Mutating a nanobody against a homing endonuclease domain

The target is a DOD-type homing endonuclease domain-containing protein from Candidatus Taylorbacteria.

Target sequence: MSKELRRVFLRAFFNDEGSVYFIGKRRAIRGYQHDGRILNLIQRLLRRLGIRSKVDMAYNEVTITRRRNLELFEKEINFSAGVCVNGNRSNSVWKHSFEKRELLRKMLASYR

Starting nanobody, numbered sequentially along the chain: QVQLQESGGGLVQPGGSLRLSCTASESLSNLHIVGWYRQISGKERELVARIIIKGGYTDYSDSVKGRFTITRDNTKNTVYLQMNSLKRGDTAVYYCNAKLLDDGPREEIWGQGTQVTVSS

The two are predicted to dock like this:
């Protein structure tokens, strides 16, 4: 899989299954997938772009943390224009239809 | 804080059926994974069945596949475990578990457990 195909695949995954976690000074991008083999593939593809992540099979989740990894995510992958959060979860900070890429930009700006 | 209340345990003959219920104190849409675990006396707690709330995907342990069915009723904030063709080896305390996957810290909630006894 070429580098550009890896980027396109990852962007599609995170557009659909990704969330921006930003509460206080804790910052992450999380992605959900019921198939652990696909989670492991996502982690490997992220690593090939220099992005470190953790897979937690009990939560069916891949998580990207730390400033360097999150900056690389925005640079190499990002969310597409018009892709918005869903505020359905009661404990979500984002109760409005915000763009995921805007939330990521806000999150990265908070490092300064 | 989310709380879980189990019910439906009891004494049943081999080949019989029981339905366990796990009612959450808030909407199921606020949860990520709801599952049933069991602890057979003298053994470690083991996964029996789980449902991923987003998408409704289910997983079963091999020992119960084809006999047990996990379902949900979003209007009652309840997840069910239908247990058919019960065997003596299914005797255990059954626990409901919920994993929250929110924009905050990860949380895991357990119910108090309900006894299922399969005996003639």
């Amino acid at each position: 899989m070429s580098k550009e195909l890896r980027r396109v695949f990852l962007r599609a995954f995170f557009n659909d299954e990704g969330s921006v976690y930003f509460i206080g000074k804790r910052r992450a991008i999380r992605g959900y997938q019921h198939d652990g083999r696909i989670l492991n593939l996502i982690q490997r593809l992220l690593r090939r772009l220099g992005i470190r992540s953790k897979v937690d099979m009990a939560y069916n989740e891949v998580t990207i943390t730390r400033r360097r990894n999150l900056e690389l995510f925005e640079k190499e992958i990002n969310f597409s224009a018009g892709v918005c959060v869903n505020g359905n979860r009661s404990n979500s900070v984002w109760k409005h239809s915000f763009e995921k890429r805007e939330l990521l930009r806000k999150m990265l700006a908070s490092y300064r | 804080q989310v709380q879980l209340q189990e019910s439906g345990g009891g004494l049943v003959q081999p080949g019989g059926s029981l339905r366990l219920s796990c009612t959450a104190s808030e909407s199921l849409s606020n949860l990520h994974i709801v599952g049933w675990y069991r602890q057979i006396s003298g053994k470690e707690r083991e996964l029996v069945a789980r449902i991923i709330i987003k998408g409704g995907y289910t997983d079963y342990s091999d020992s119960v596949k084809g006999r047990f069915t996990i379902t949900r009723d979003n209007t009652k904030n309840t997840v069910y475990l239908q247990m058919n063709s019960l065997k003596r080896g299914d005797t255990a305390v059954y626990y409901c578990n919920a994993k929250l996957l929110d924009d905050g810290p990860r949380e895991e909630i357990w119910g108090q457990g309900t006894q299922v006894t399969v005996s003639s």

All structures and effects described here come from computer prediction, and none has been measured.

1. The starting nanobody is the first parent, meaning the best design so far. Its K99, in CDR3, rests against target A58 and Y59. In the computational model, does K to D at position 99 tighten or loosen the complex? Prediction: It loosens it, leaving no reliable binding pose. Aspartate is probably too short to replace lysine's packing, and it brings negative charge toward an acidic part of the target.

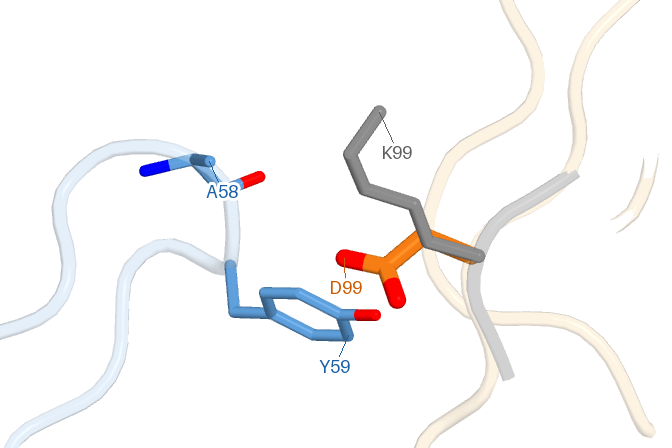
K to D at position 99, overlaid on the parent's pose beside target A58 and Y59, with the old side chain gray, the new one orange and target residues blue. The close-ups each come from a single predicted structure, whose polar contacts are dashed; the text goes by what most predictions agree on, which may be fewer bonds.

2. Binder L101, also in CDR3, packs against target Y32 and E61. True or false: a mutant with L to Y at position 101 would outperform the parent. Prediction: False, it would underperform. The model cannot place this mutant with confidence, so no contacts are available to explain why.

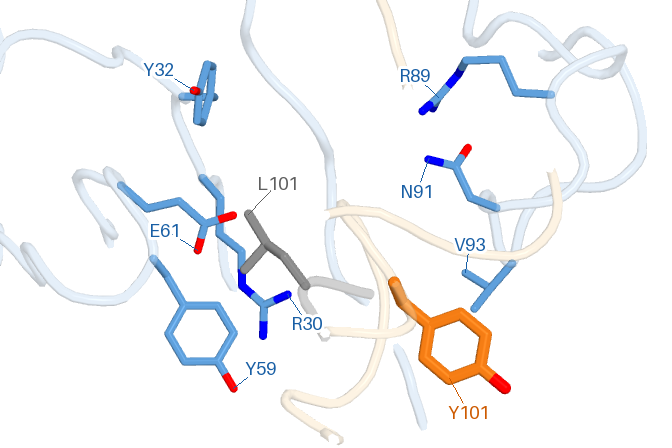
L to Y at position 101, with nearby target residues including Y32, Y59 and E61.

3. In CDR2, binder I52 leans on target H34. What's the effect on binding of I to H at position 52? Prediction: Positive. Histidine keeps the H34 contact, packs against target N60 and hydrogen-bonds to target Y32, while binder D102 gains contact with target E61. A ring that can both pack and hydrogen-bond seems to suit this polar, aromatic patch. This mutant becomes the parent.

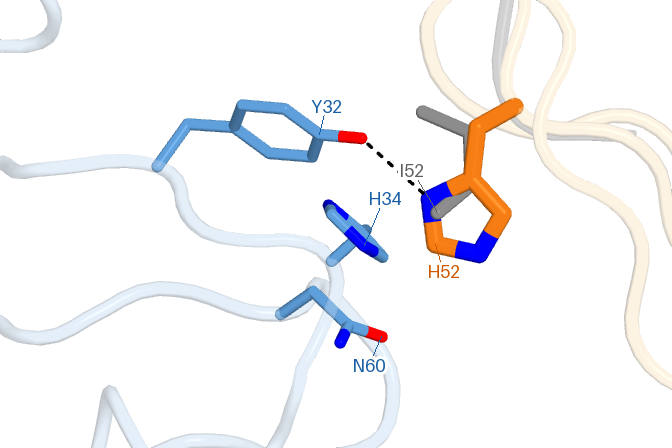
I to H at position 52, with target Y32, H34 and N60.

4. Binder N30, in CDR1, hydrogen-bonds to target S90 and, through its backbone, to N91. Binder R50, in CDR2, bonds to target N60 and the backbone of A58. Do N to H at position 30 and R to N at position 50 together tighten or loosen the modelled complex? Prediction: They loosen it. H30 preserves the old bonds, but N50 has no lasting hold on the target, and several contacts shift elsewhere. Losing arginine's reach is the likelier cause, though neither mutation is tested alone.

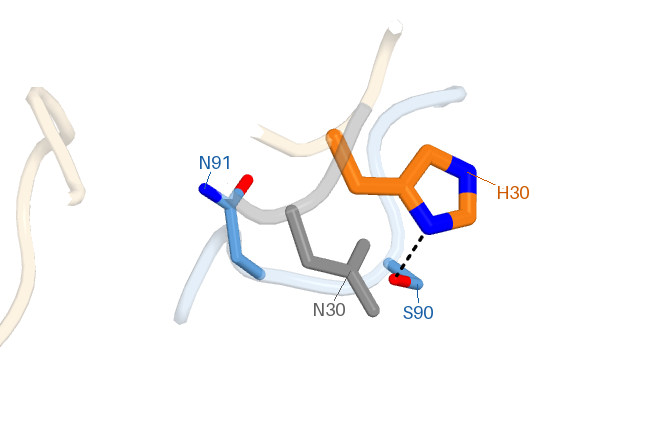
N to H at position 30, with target S90 and N91.

5. Binder E107, in CDR3, only grazes target Y59. True or false: E to S at position 107 would give a better binder than the parent. Prediction: False, the two would roughly tie. S107 forms a backbone hydrogen bond to Y59, which apparently adds little by itself. The parent stays.

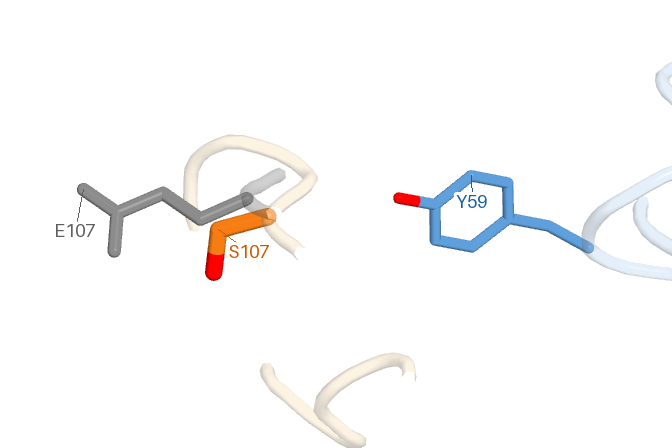
E to S at position 107, with target Y59.

6. Binder P105, in CDR3, makes no lasting target contact, and E107 still just brushes target Y59. What's the effect of P to E at position 105 combined with E to S at position 107? Prediction: Positive. E105 forms a salt bridge with target R26, hydrogen-bonds to Y21 and packs against I23, and S107 again bonds to Y59. Binder D102 gives up a backbone bond to target R30 but no longer crowds the similarly charged E61. Since the serine alone was neutral, the gain probably comes from the glutamate finding a basic partner. Both mutations carry forward.

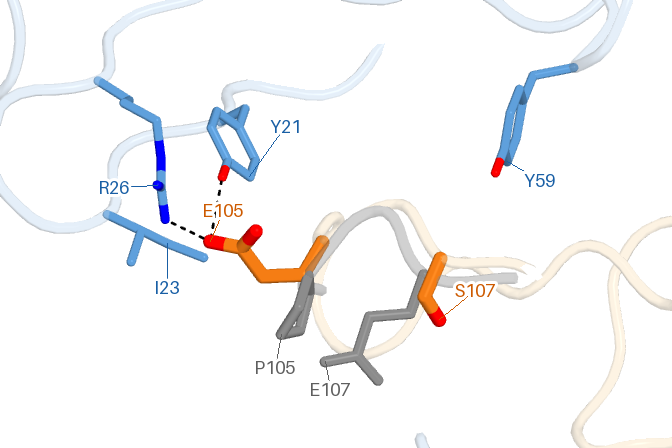
P to E at position 105 and E to S at position 107, with target Y21, I23, R26 and Y59.

7. Binder H52 bonds to target Y32 and packs against H34 and N60, while binder L101 now lies against target Y59. In the model, do H to F at position 52 and L to Y at position 101 tighten or loosen the complex? Prediction: They loosen it. Y101 keeps the Y59 contact and gains packing and a hydrogen bond with target E61. F52 packs against all of histidine's partners but cannot bond to Y32, and binder R50 loses its bonds to the target backbone at M57 and A58. These polar losses may outweigh the gain.

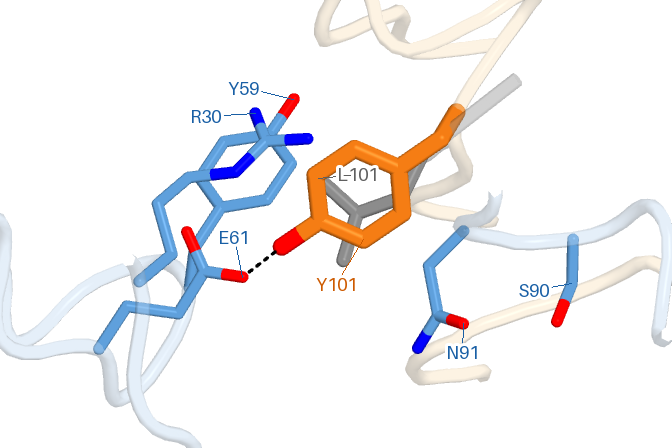
L to Y at position 101, with surrounding target residues including Y59 and E61.

8. Binder Y57, in CDR2, rests on target H34, and binder K99 on target A58 and Y59. True or false: Y to T at position 57 plus K to Y at position 99 would beat the parent. Prediction: False, the mutant would fall far behind, with no dependable pose. Threonine may be too small to cover H34, or a rigid ring may fit poorly in place of flexible lysine. The two effects cannot be separated.

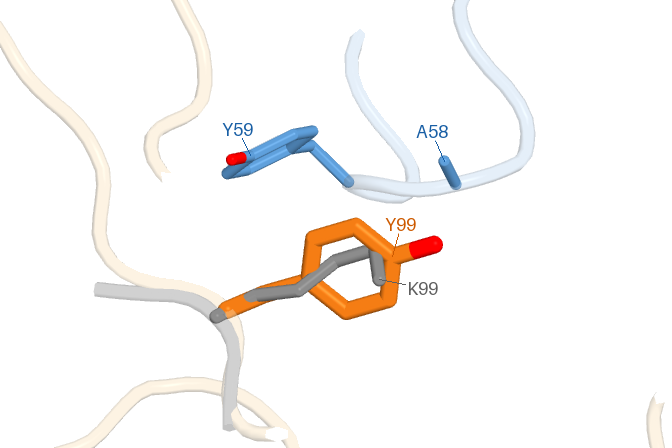
K to Y at position 99, overlaid on the parent's pose beside target A58 and Y59.

9. Binder L101 packs against target Y59. What's the effect of L to Y at position 101 alone in the current parent? Prediction: Positive. Tyrosine keeps that contact, packs against target E61 and hydrogen-bonds to it, a natural pairing of hydroxyl and carboxylate. The mutation is kept. This points to F52 as the cause of mutant 7's loss. The contrast with mutant 2 suggests that Y101 depends on some of the changes since made at positions 52, 105 and 107.

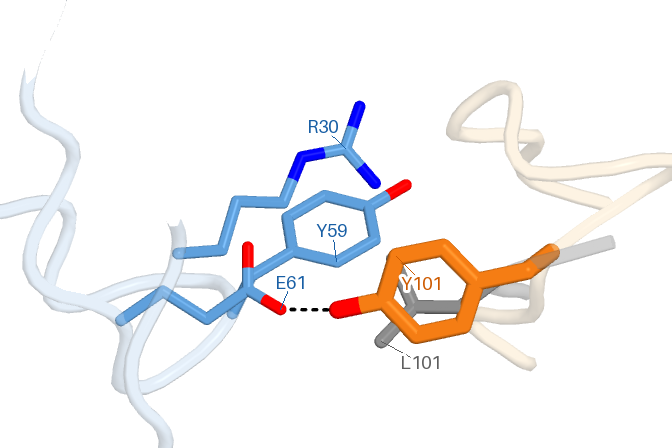
L to Y at position 101, with target R30, Y59 and E61.

10. In CDR3, binder R106 forms salt bridges with target D56 and E61, bonds to T63 and packs against Y59, though it lies near the positive R30. Binder S107 bonds to target Y59 through its backbone. Do R to G at position 106 and S to R at position 107 tighten or loosen the modelled complex? Prediction: They loosen it greatly, and no trustworthy pose remains. Glycine removes the side chain that paired with the acids, and an arginine one position along probably cannot stand in for it. Either mutation may contribute.

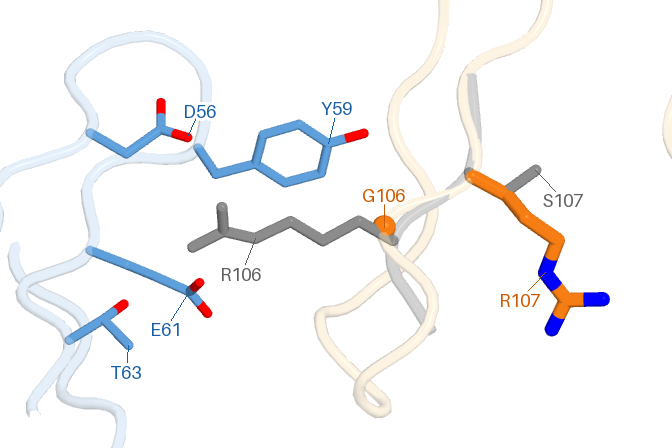
R to G at position 106 and S to R at position 107, overlaid on the parent's pose with target D56, Y59, E61 and T63.

11. Binder I53, in CDR2, has no consistent contact with the target. True or false: I to S at position 53 would outperform the parent. Prediction: False, they would be about level. Serine makes no steady contact either, although neighboring K54 now packs against target Y32. The position seems to matter little, and the parent is unchanged.

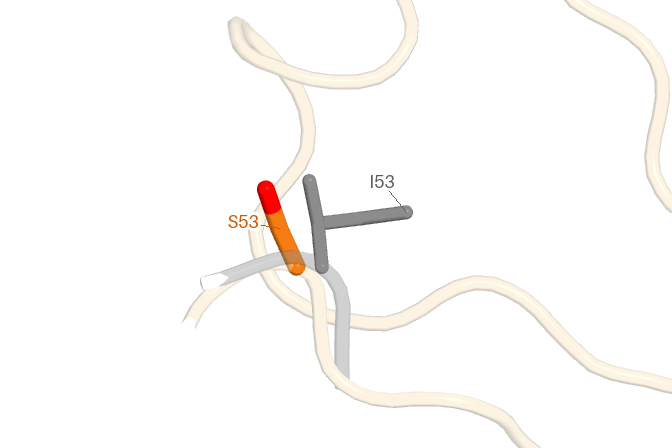
I to S at position 53, with no target residue near enough to draw.

12. Binder N30 has by now lost its hold on the target, while K54, in CDR2, forms a salt bridge with target E17. What's the effect of N to S at position 30 with K to R at position 54? Prediction: Positive. R54 keeps the salt bridge and packs against target Y32 and R89, despite sharing R89's charge. S30 only skims target S90, and binder Y101 gains contact with S90 and N91. Arginine's broad, flat tip plausibly helps, but the mutations are not tested apart. Both enter the parent.

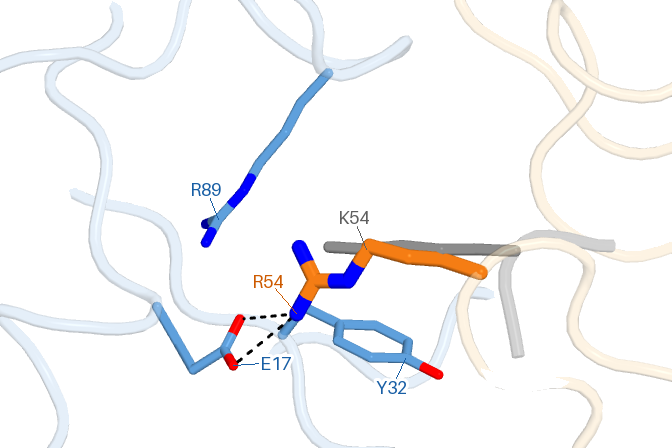
K to R at position 54, with target E17, Y32 and R89.

13. Binder Y101 touches target Y59, S90 and N91 and bonds to E61, while binder E105 engages target Y21 and R26. In the model, do Y to A at position 101 and E to P at position 105 tighten or loosen the complex? Prediction: They loosen it greatly. A101 scarcely reaches target R89 and N91, and P105 merely rests against target I23. New hydrogen bonds from binder D102 and D103 apparently cannot make up for losing both the aromatic ring and the salt bridge.

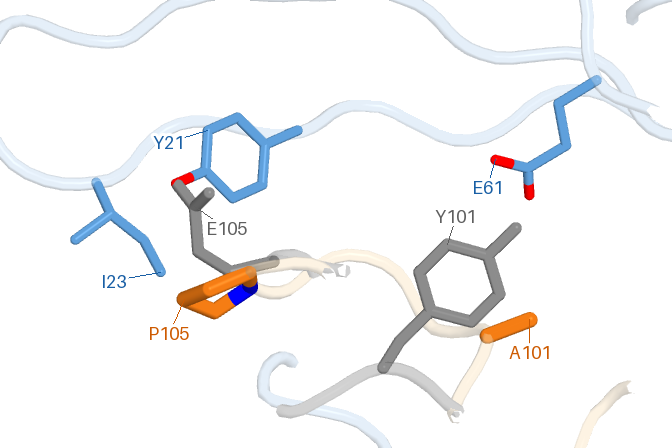
Y to A at position 101 and E to P at position 105, with the parent overlaid on the mutant's pose near target Y21, I23 and E61.

14. Binder R54 pairs with target E17 and packs against Y32 and R89, whereas D103, in CDR3, only brushes target I23 and V93. True or false: R to N at position 54 with D to N at position 103 would beat the parent. Prediction: False, it would underperform. The short, neutral N54 loses the salt bridge and hardly meets Y32 or R89, while N103 stays peripheral. Position 54 is therefore the likelier source of the loss.

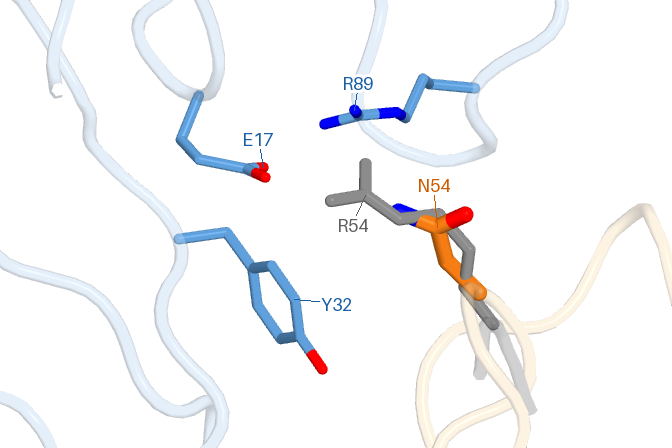
R to N at position 54, with target E17, Y32 and R89.

15. Binder E108, in CDR3, makes only glancing contact with target Y59. What's the effect of E to Y at position 108? Prediction: Strongly negative, with no confident placement on the target. So faint a contact does not explain this. The glutamate may help shape CDR3, or the ring may crowd it.

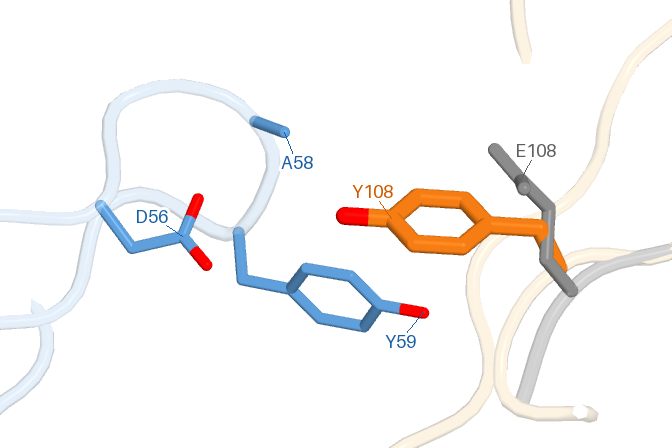
E to Y at position 108, overlaid on the parent's pose near target D56, A58 and Y59.

16. Binder L31, in CDR1, lightly touches target S90, and binder Y57 packs against target H34. Do L to R at position 31 and Y to P at position 57 tighten or loosen the modelled complex? Prediction: They loosen it sharply, leaving the pose uncertain. Proline removes the ring that met H34 and may distort CDR2, while arginine could be repelled by target R89. Neither can be singled out.

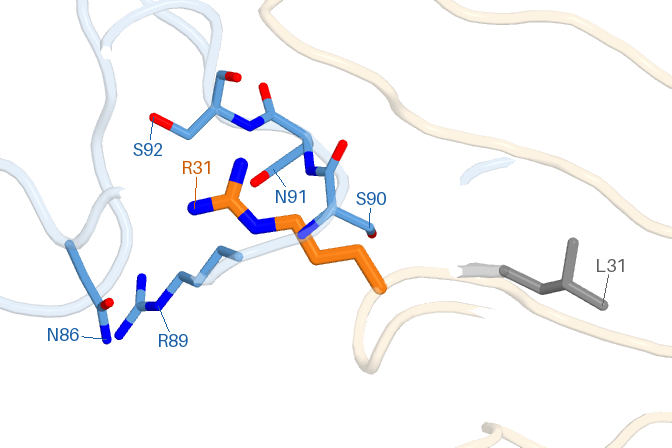
L to R at position 31, overlaid on the parent's pose near target N86, R89, S90, N91 and S92.

The best design overall is mutant 12, predicted to bind far better than the start and with a confidently modelled interface. It carries S30, H52, R54, Y101, E105 and S107.

Final sequence: QVQLQESGGGLVQPGGSLRLSCTASESLSSLHIVGWYRQISGKERELVARIHIRGGYTDYSDSVKGRFTITRDNTKNTVYLQMNSLKRGDTAVYYCNAKLYDDGERSEIWGQGTQVTVSS

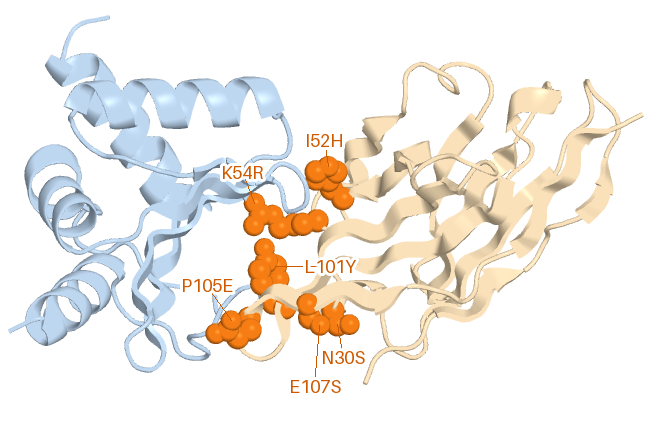
The final complex, with the target pale blue, the binder pale orange and side chains that differ from the start as orange spheres.

What does this target want from a binder? The predictions favor close packing around target Y59, supplied by binder H32, I33, K99, Y101 and R106, with matched charges around it. Binder R106 meets target D56 and E61, binder E105 meets target R26, and binder R54 meets target E17. They also favor side chains that hydrogen-bond: histidine at 52 for target Y32, the long arginine at 50 for target N60 and the nearby backbone, and tyrosine at 101 for target E61, though only with the other changes in place. Binder Y57 is best left covering target H34.

The predictions argue against aspartate at 99, phenylalanine at 52 and tyrosine at 108. Shortening the charged side chains at 50, 54, 105 or 106 also looks costly, although each was shortened only alongside another mutation. Serine is tolerated at 53 and 107, but as position 108 shows, little contact with the target does not guarantee that a residue is free to change.